Target: a bacterial sterol-binding domain protein.

Target sequence (residues cited without a prefix): MTTEEVFHELKNRLAGKTPDQLANSQGTYQFNLSGDDGAQYYVTVTPSGATVEAGTAPAPGVTISMTAADFKALAGGQLNPMSAFMSGKLSVAGDMGLALKLQTLIS

Starting antibody Fv (heavy chain H: and light chain L:, each numbered sequentially): VH: QVQLQQSGPRLVRPSQTLSLTCAISGDSISRTFALNSWIRQSPSRGLEWLGRTYLYGRWSNDYAVSVKSRITVNPDTSRNQFTLQLNSVTPEDTALYYCAREVVGRDGRRKIYWGQGTLVTVSS VL: QSALTQPASVSGSPGQSITISCTGTSSDIGRDNTVTWYQQHPDKAPKVLLYYPSGRASGVSSRFSGSKSGNTASLTISGLQAEDQADYHCSSADDSLLLVFGGGTKLTVL

Co-folded model of the target and the binder:
């Protein structure tokens, strides 16, 4: 799958979430993906819905940096965020409360 | 201004348990994406990572194979500390012991904070 | 025991560039895990210099740089200064995400 296709699937998963699930994950999540098929995307979650957009958010709550290949493994369930952090493959900056919700957001 | 302060005995007899404490100030131990480790250093073996505890959904541990049967690393969330217990020590466990905490700082950079070190001698 | 191999010592004169190697296996350095480099002065805890490939730690001079080829990572110190005289260590995660260190390298500035 391409990076664009992965974010399209993420958008579909988020559309299936309940308002309570969305409220619990509320915030702006910036993804800065490097390497082959690299891209920037941000996910904005509100109680009324979620959006996925290409580019850089004006004021993200949390920024997740990793290679596109590692992100695809993360999104596919072959790599978990803490293992990625321990091996130096994932960098997280900003609101650690939002960072905690990363696994729920992408799974 | 994260600081790690170590405490514990400097002399331990063979076959006893080595216990050390690492107190964290300026940050909560109950943060995700934070690794709380014990590392020791000796002239013969250099730096040796012993193990860690961390919070990801629940508290978890990883231990070096060389000490896995004898080591326990525990968080104490009420005191904002983590501990080392190393059972059945021998003179080969004599070393300078460090606690270390690896986190992502507010500037988005990975950081490692170190305790001041505790030289532990195992001798009769 | 060290899982990563470093030279026991290196030396250089002020102003020179020196390189310290850290050789592992396909199970650690060869897995594209971060290689961390540390500087340690006598009687002090180690201090991180850089996380290869992420970059230098905050406040670390651009004279310190890293590289990697296959199972070998390298730390290069350009414009060597007397204050660079210290022990240098490397580390990486292995296949089980356990941290492994090199044996350390004593740098002497002559």
């Amino acid at each position: 799958m391409t990076t664009e296709e992965v974010f399209h699937e993420l958008k579909n998963r988020l559309a299936g979430k309940t308002p309570d699930q969305l409220a619990n994950s509320q915030g702006t999540y910036q993804f800065n993906l490097s390497g082959d098929d690299g891209a920037q995307y941000y996910v904005t979650v509100t109680p009324s819905g979620a959006t996925v957009e290409a580019g850089t958010a004006p004021a993200p709550g949390v920024t997740i940096s990793m290679t596109a290949a590692d992100f695809k493994a993360l999104a596919g369930g072959q790599l978990n965020p803490m293992s990625a952090f321990m091996s130096g493959k994932l960098s997280v900056a900003g609101d650690m409360g939002l960072a905690l919700k990363l696994q729920t957001l992408i799974s | 201004q994260v600081q790690l302060q170590q405490s514990g005995p400097r002399l331990v007899r063979p076959s006893q348990t080595l216990s050390l404490t690492c107190a964290i100030s300026g940050d909560s131990i109950s943060r995700t994406f934070a690794l709380n480790s014990w590392i020791r250093q000796s002239p013969s073996r250099g730096l040796e990572w012993l193990g860690r505890t961390y919070l990801y959904g629940r508290w978890s541990n990883d231990y070096a194979v060389s000490v896995k049967s004898r080591i326990t690393v525990n968080p104490d969330t009420s005191r904002n500390q983590f501990t080392l217990q190393l059972n059945s020590v021998t003179p080969e466990d004599t070393a300078l012991y460090y606690c270390a905490r690896e986190v992502v700082g507010r500037d988005g950079r990975r950081k490692i904070y170190w305790g001041q070190g505790t030289l532990v001698t195992v001798s009769s | 025991q060290s899982a990563l191999t470093q030279p026991a010592s290196v030396s250089g004169s002020p102003g020179q560039s020196i390189t310290i190697s850290c050789t592992g296996t396909s199970s650690d350095i060869g897995r594209d895990n971060t290689v961390t480099w540390y500087q340690q002065h006598p009687d002090k805890a180690p201090k991180v210099l850089l996380y290869y490939p992420s970059g230098r730690a905050s406040g670390v001079s651009s004279r310190f740089s890293g590289s990697k080829s296959g199972n070998t990572a390298s730390l290069t110190i350009s414009g060597l200064q007397a204050e660079d005289q210290a022990d240098y260590h490397c580390s990486s995660a292995d296949d089980s995400l356990l941290l492994v260190f090199g044996g350390g390298t004593k740098l002497t500035v002559l």

All structures and binding effects here are computed predictions, not measurements.

## Candidate 1: H:F33M

The binder bearing H:F33M is predicted to engage the target less tightly than the starting design, which remains the current lead. In CDR-H1, H:F33 sits against a hydrophobic patch formed by P81, M82, F85, V92 and A99. Methionine keeps only M82 and F85, although neighbouring H:T32 gains M96. A flexible chain probably fills this patch less well than a broad ring.

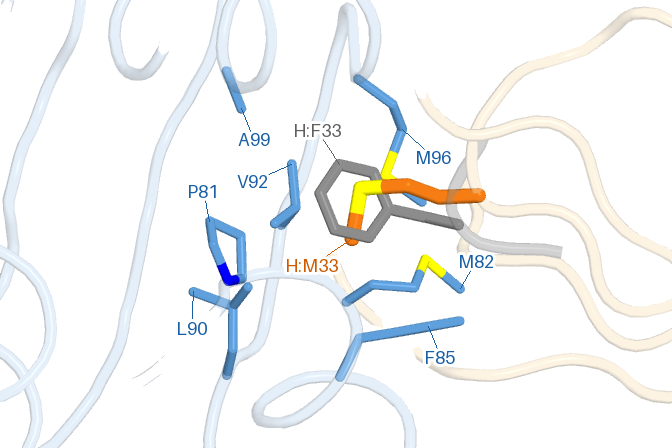
H:F33M near P81, M82, F85, V92 and A99, with the old side chain gray, the new one orange and target residues blue. The close-ups each come from a single predicted structure, whose polar contacts are dashed; a bond that most other predictions lack is treated as absent in the text.

## Candidate 2: H:F33I + H:G108Y

The sequence containing H:F33I + H:G108Y is predicted to bind far more loosely than the current lead and is dropped. It removes the H:F33 ring and puts a bulky residue in CDR-H3, where glycine only grazes S91 and A93. The binder cannot be placed reliably on the target, so contacts cannot explain the loss, and neither edit can be singled out.

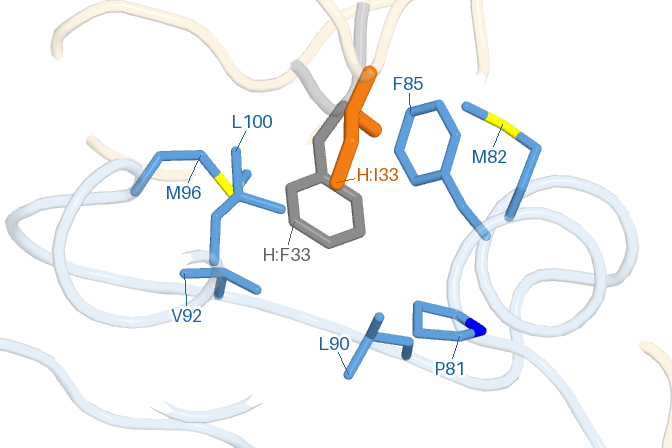
H:F33I with target residues including P81, M82, F85 and V92.

## Candidate 3: H:T32P + L:D32Y

With H:T32P + L:D32Y, the binder outperforms the current lead in predicted binding, and both edits are carried forward. In CDR-H1, proline settles against M96 and L100, which threonine only skims. In CDR-L1, tyrosine rests on S87, replacing an aspartate that hardly reaches K89.

Elsewhere, H:R106 gains a backbone-to-backbone hydrogen bond with G94, H:V104 reaches M96 and H:F33 trades P81 for L100, while L:T34 loses its hydrogen bonds to S87 and G88. Nonpolar proline plausibly suits its hydrophobic neighbours and may stiffen the loop, but the two edits' contributions cannot be separated.

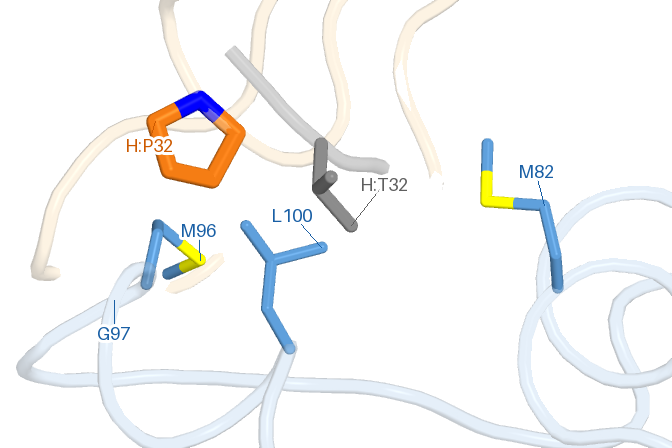
H:T32P with target residues M82, M96, G97 and L100.

## Candidate 4: H:Y54N + L:Y32L

Engineered into the current lead, H:Y54N + L:Y32L greatly loosens predicted binding, and the pair is discarded. H:Y54 in CDR-H2 covers M82 and M86, whereas asparagine merely brushes N80. Leucine at L:32 retains only a faint contact with S87.

The binder also shifts on the target. Despite some new contacts, H:P32 leaves M96, H:F33 leaves F85 and H:Y56 leaves M82. Losing both rings may remove support for the original orientation.

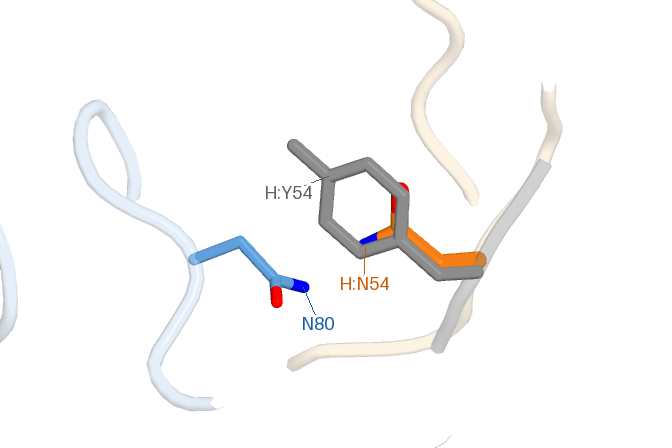
H:Y54N near target residue N80, with the old binder superimposed on the new pose.

## Candidate 5: H:V104I

The binder bearing H:V104I is expected to engage the target about as tightly as the current lead, which stays in place. Valine and isoleucine at this CDR-H3 position both touch F85 and M96. The extra carbon brings no clear benefit, even though H:F33 picks up P81 and L90 and H:Y56 picks up N80.

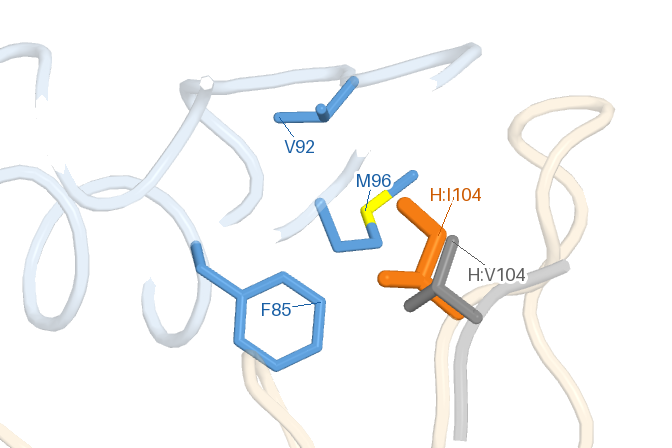
H:V104I with target residues F85, V92 and M96.

## Candidate 6: H:V104A

The sequence containing H:V104A is predicted to bind more tightly and becomes the current lead. Alanine keeps F85 but gives up M96. Meanwhile, H:F33 exchanges M82 for P81, and H:Y56 reaches N80. These contacts do not readily explain the gain, though a smaller side chain may let the surrounding loops settle more comfortably.

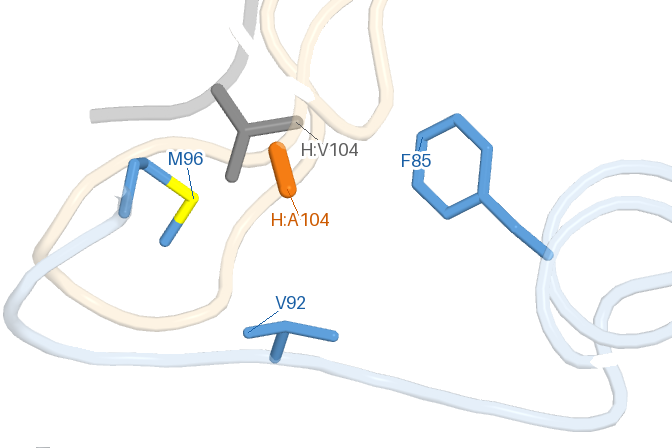
H:V104A with target residues F85, V92 and M96.

## Candidate 7: H:F33I

With H:F33I alone, the binder underperforms the current lead by a wide margin in predicted binding, so phenylalanine stays. Its ring contacts P81, F85, L90 and V92, while isoleucine reaches only M82 and F85. H:L35 also loses M82. As with methionine, being hydrophobic seems insufficient without the ring's size and flat shape.

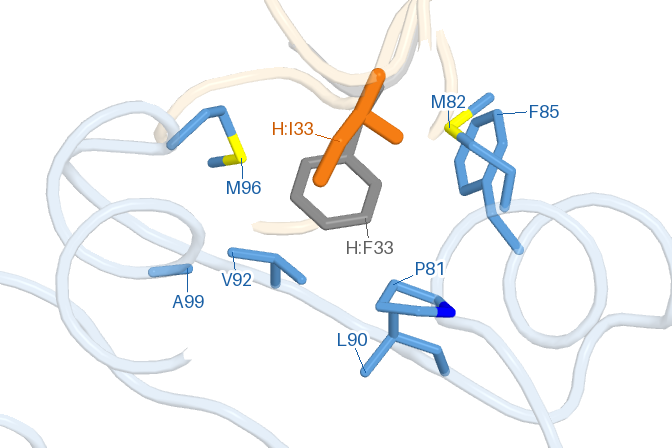
H:F33I with target residues including P81, M82, F85, L90 and V92.

## Candidate 8: H:Y54W + H:R106K

Introduced into the current lead, H:Y54W + H:R106K roughly preserves predicted binding and is not adopted. Tryptophan covers M82 and M86 as tyrosine does, and lysine in CDR-H3 retains the main-chain hydrogen bond with G94. Nearby, H:F33 regains M82 and H:Y56 moves from N80 to L100. Both replacements appear to conserve the chemistry their positions need.

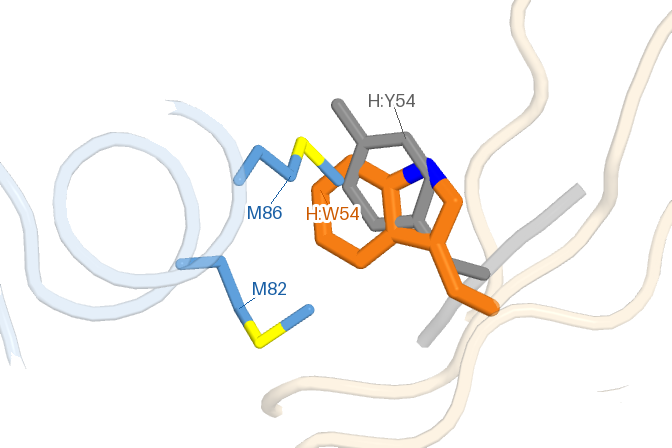
H:Y54W with target residues M82 and M86.

## Candidate 9: H:G108D

The binder bearing H:G108D is modelled to engage the target less tightly than the current lead and is set aside. Glycine lightly touches V92 and A93. Aspartate adds S65 and S91, but all its contacts remain marginal. The loop may need glycine's compactness or backbone freedom, and the carboxylate finds no firm partner in return.

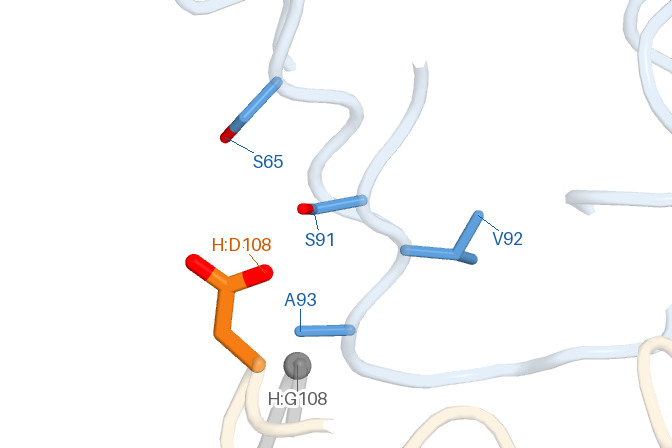
H:G108D with target residues S65, S91, V92 and A93.

## Candidate 10: H:R106K

The sequence containing H:R106K alone is predicted to bind with essentially unchanged tightness, and the current lead keeps arginine. Both residues hydrogen-bond to G94 backbone to backbone. That bond uses no side-chain atoms, which probably explains why one long, basic residue can stand in for the other.

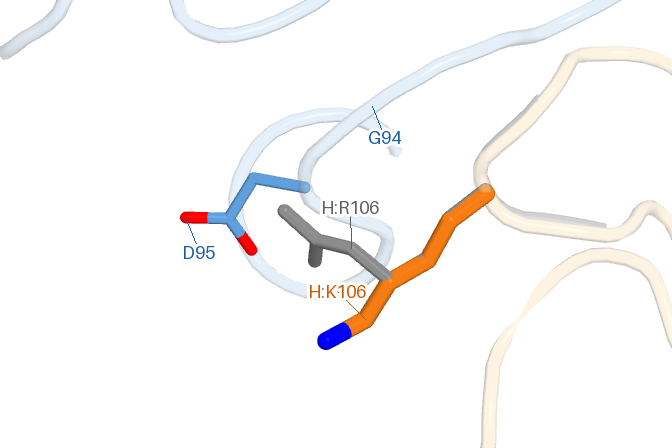
H:R106K with target residues G94 and D95.

## Candidate 11: H:L55Y

With H:L55Y, the binder outperforms the current lead in computed binding and replaces it. Leucine at this CDR-H2 position has no consistent target contact, whereas tyrosine lies against L100. Adjacent H:Y56 gains hydrogen bonds to the backbone of A99 and L100, and H:F33 recovers M82, while H:L35 loses M82 and H:Y56 loses N80. The ring probably helps both by covering hydrophobic surface and by positioning its neighbour.

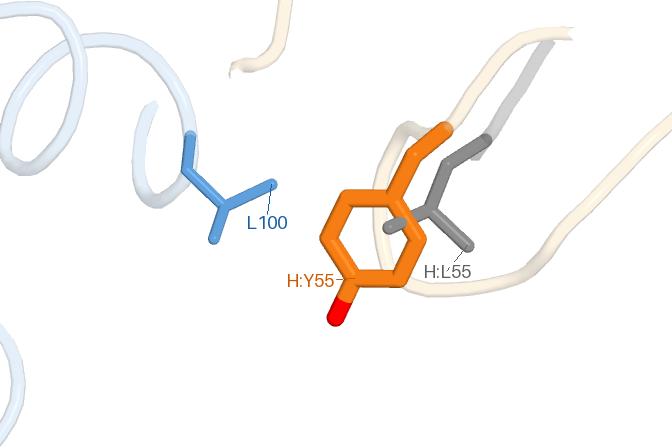
H:L55Y with target residue L100.

## Candidate 12: H:P32M + L:T34H

Built into the current lead, H:P32M + L:T34H loosens predicted binding, and neither edit is kept. Methionine holds L100 but loses proline's contact with M96. In CDR-L1, histidine maintains threonine's contact with S87 and adds a hydrogen bond to the M86 backbone.

H:A104 gains M96 and L:Y52 gains G88, but H:R31 loses M96, H:Y55 loses L100 and H:Y56 loses its bond to A99. The heavy-chain losses may outweigh the gains, though neither edit is tested alone.

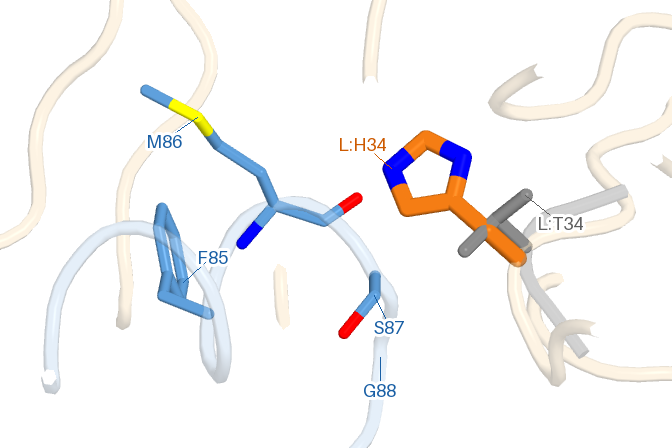
L:T34H with target residues F85, M86, S87 and G88.

## Candidate 13: H:Y54V

The binder bearing H:Y54V is predicted to engage the target less tightly than the current lead, so tyrosine is retained. Valine touches M82 but no longer reaches M86. In addition, H:R52 loses M86, H:L35 loses F85 and H:Y56 loses its hydrogen bond to the Q103 backbone. Given the earlier tolerance of tryptophan, this suggests that spanning both methionines takes a large ring.

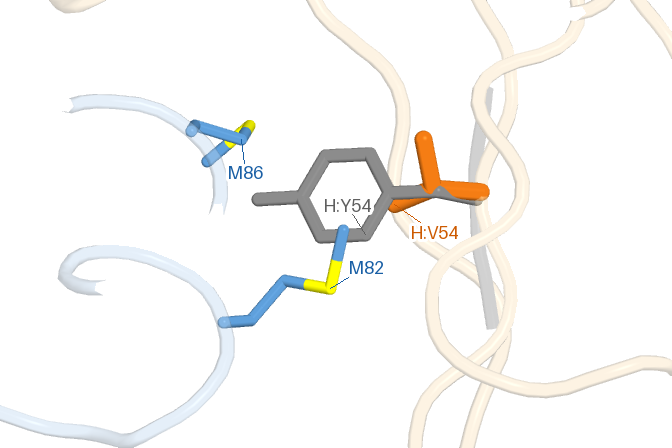
H:Y54V with target residues M82 and M86.

## Candidate 14: H:G108N

The sequence containing H:G108N is expected to bind more loosely, leaving the current lead unchanged. Glycine skims S91, V92 and A93, and asparagine only S91. The hydrogen bonds from H:R106 to G94 and from H:Y56 to Q103 disappear. Since neutral asparagine and charged aspartate both fare worse, size or loop geometry is a likelier cause than charge alone.

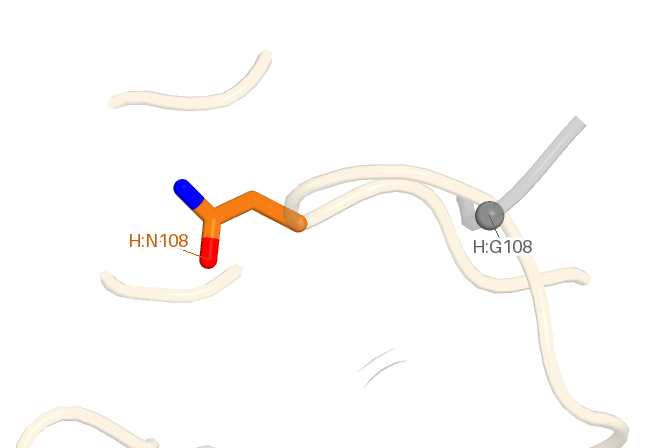
H:G108N with the old binder superimposed on the new pose and no target residue near enough to draw.

## Overall best design

The best design carries H:T32P + H:L55Y + H:V104A + L:D32Y and is predicted to bind far better than the start, with a confidently modelled interface.

Final sequence: VH: QVQLQQSGPRLVRPSQTLSLTCAISGDSISRPFALNSWIRQSPSRGLEWLGRTYYYGRWSNDYAVSVKSRITVNPDTSRNQFTLQLNSVTPEDTALYYCAREVAGRDGRRKIYWGQGTLVTVSS VL: QSALTQPASVSGSPGQSITISCTGTSSDIGRYNTVTWYQQHPDKAPKVLLYYPSGRASGVSSRFSGSKSGNTASLTISGLQAEDQADYHCSSADDSLLLVFGGGTKLTVL

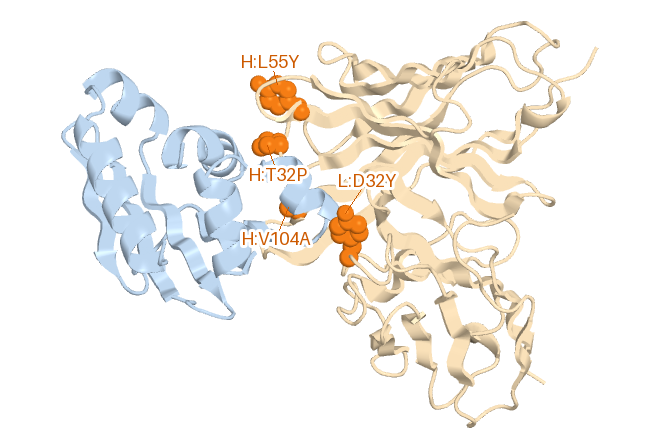
The final complex, with the target pale blue, the binder pale orange and side chains that differ from the start as orange spheres.

## What the target wants from a binder

The predictions favor aromatic coverage of the target's largely helical, hydrophobic surface. Phenylalanine at H:33 fits among P81, M82, F85, L90, V92 and A99, and a large ring at H:54 spans M82 and M86. Tyrosine at H:55 reaches L100, beside H:Y56 and its hydrogen bonds to the backbone of A99, L100 and Q103. Proline at H:32, against M96 and L100, and tyrosine at L:32, against S87, are favored as a pair.

In CDR-H3, the predictions prefer small residues: alanine at H:104 beside F85, and glycine at H:108. H:106 bonds to G94 through its backbone and accepts arginine or lysine.

They disfavor replacing the rings at H:33 or H:54 with smaller, nonaromatic side chains, adding a side chain at H:108, and combining H:P32M with L:T34H.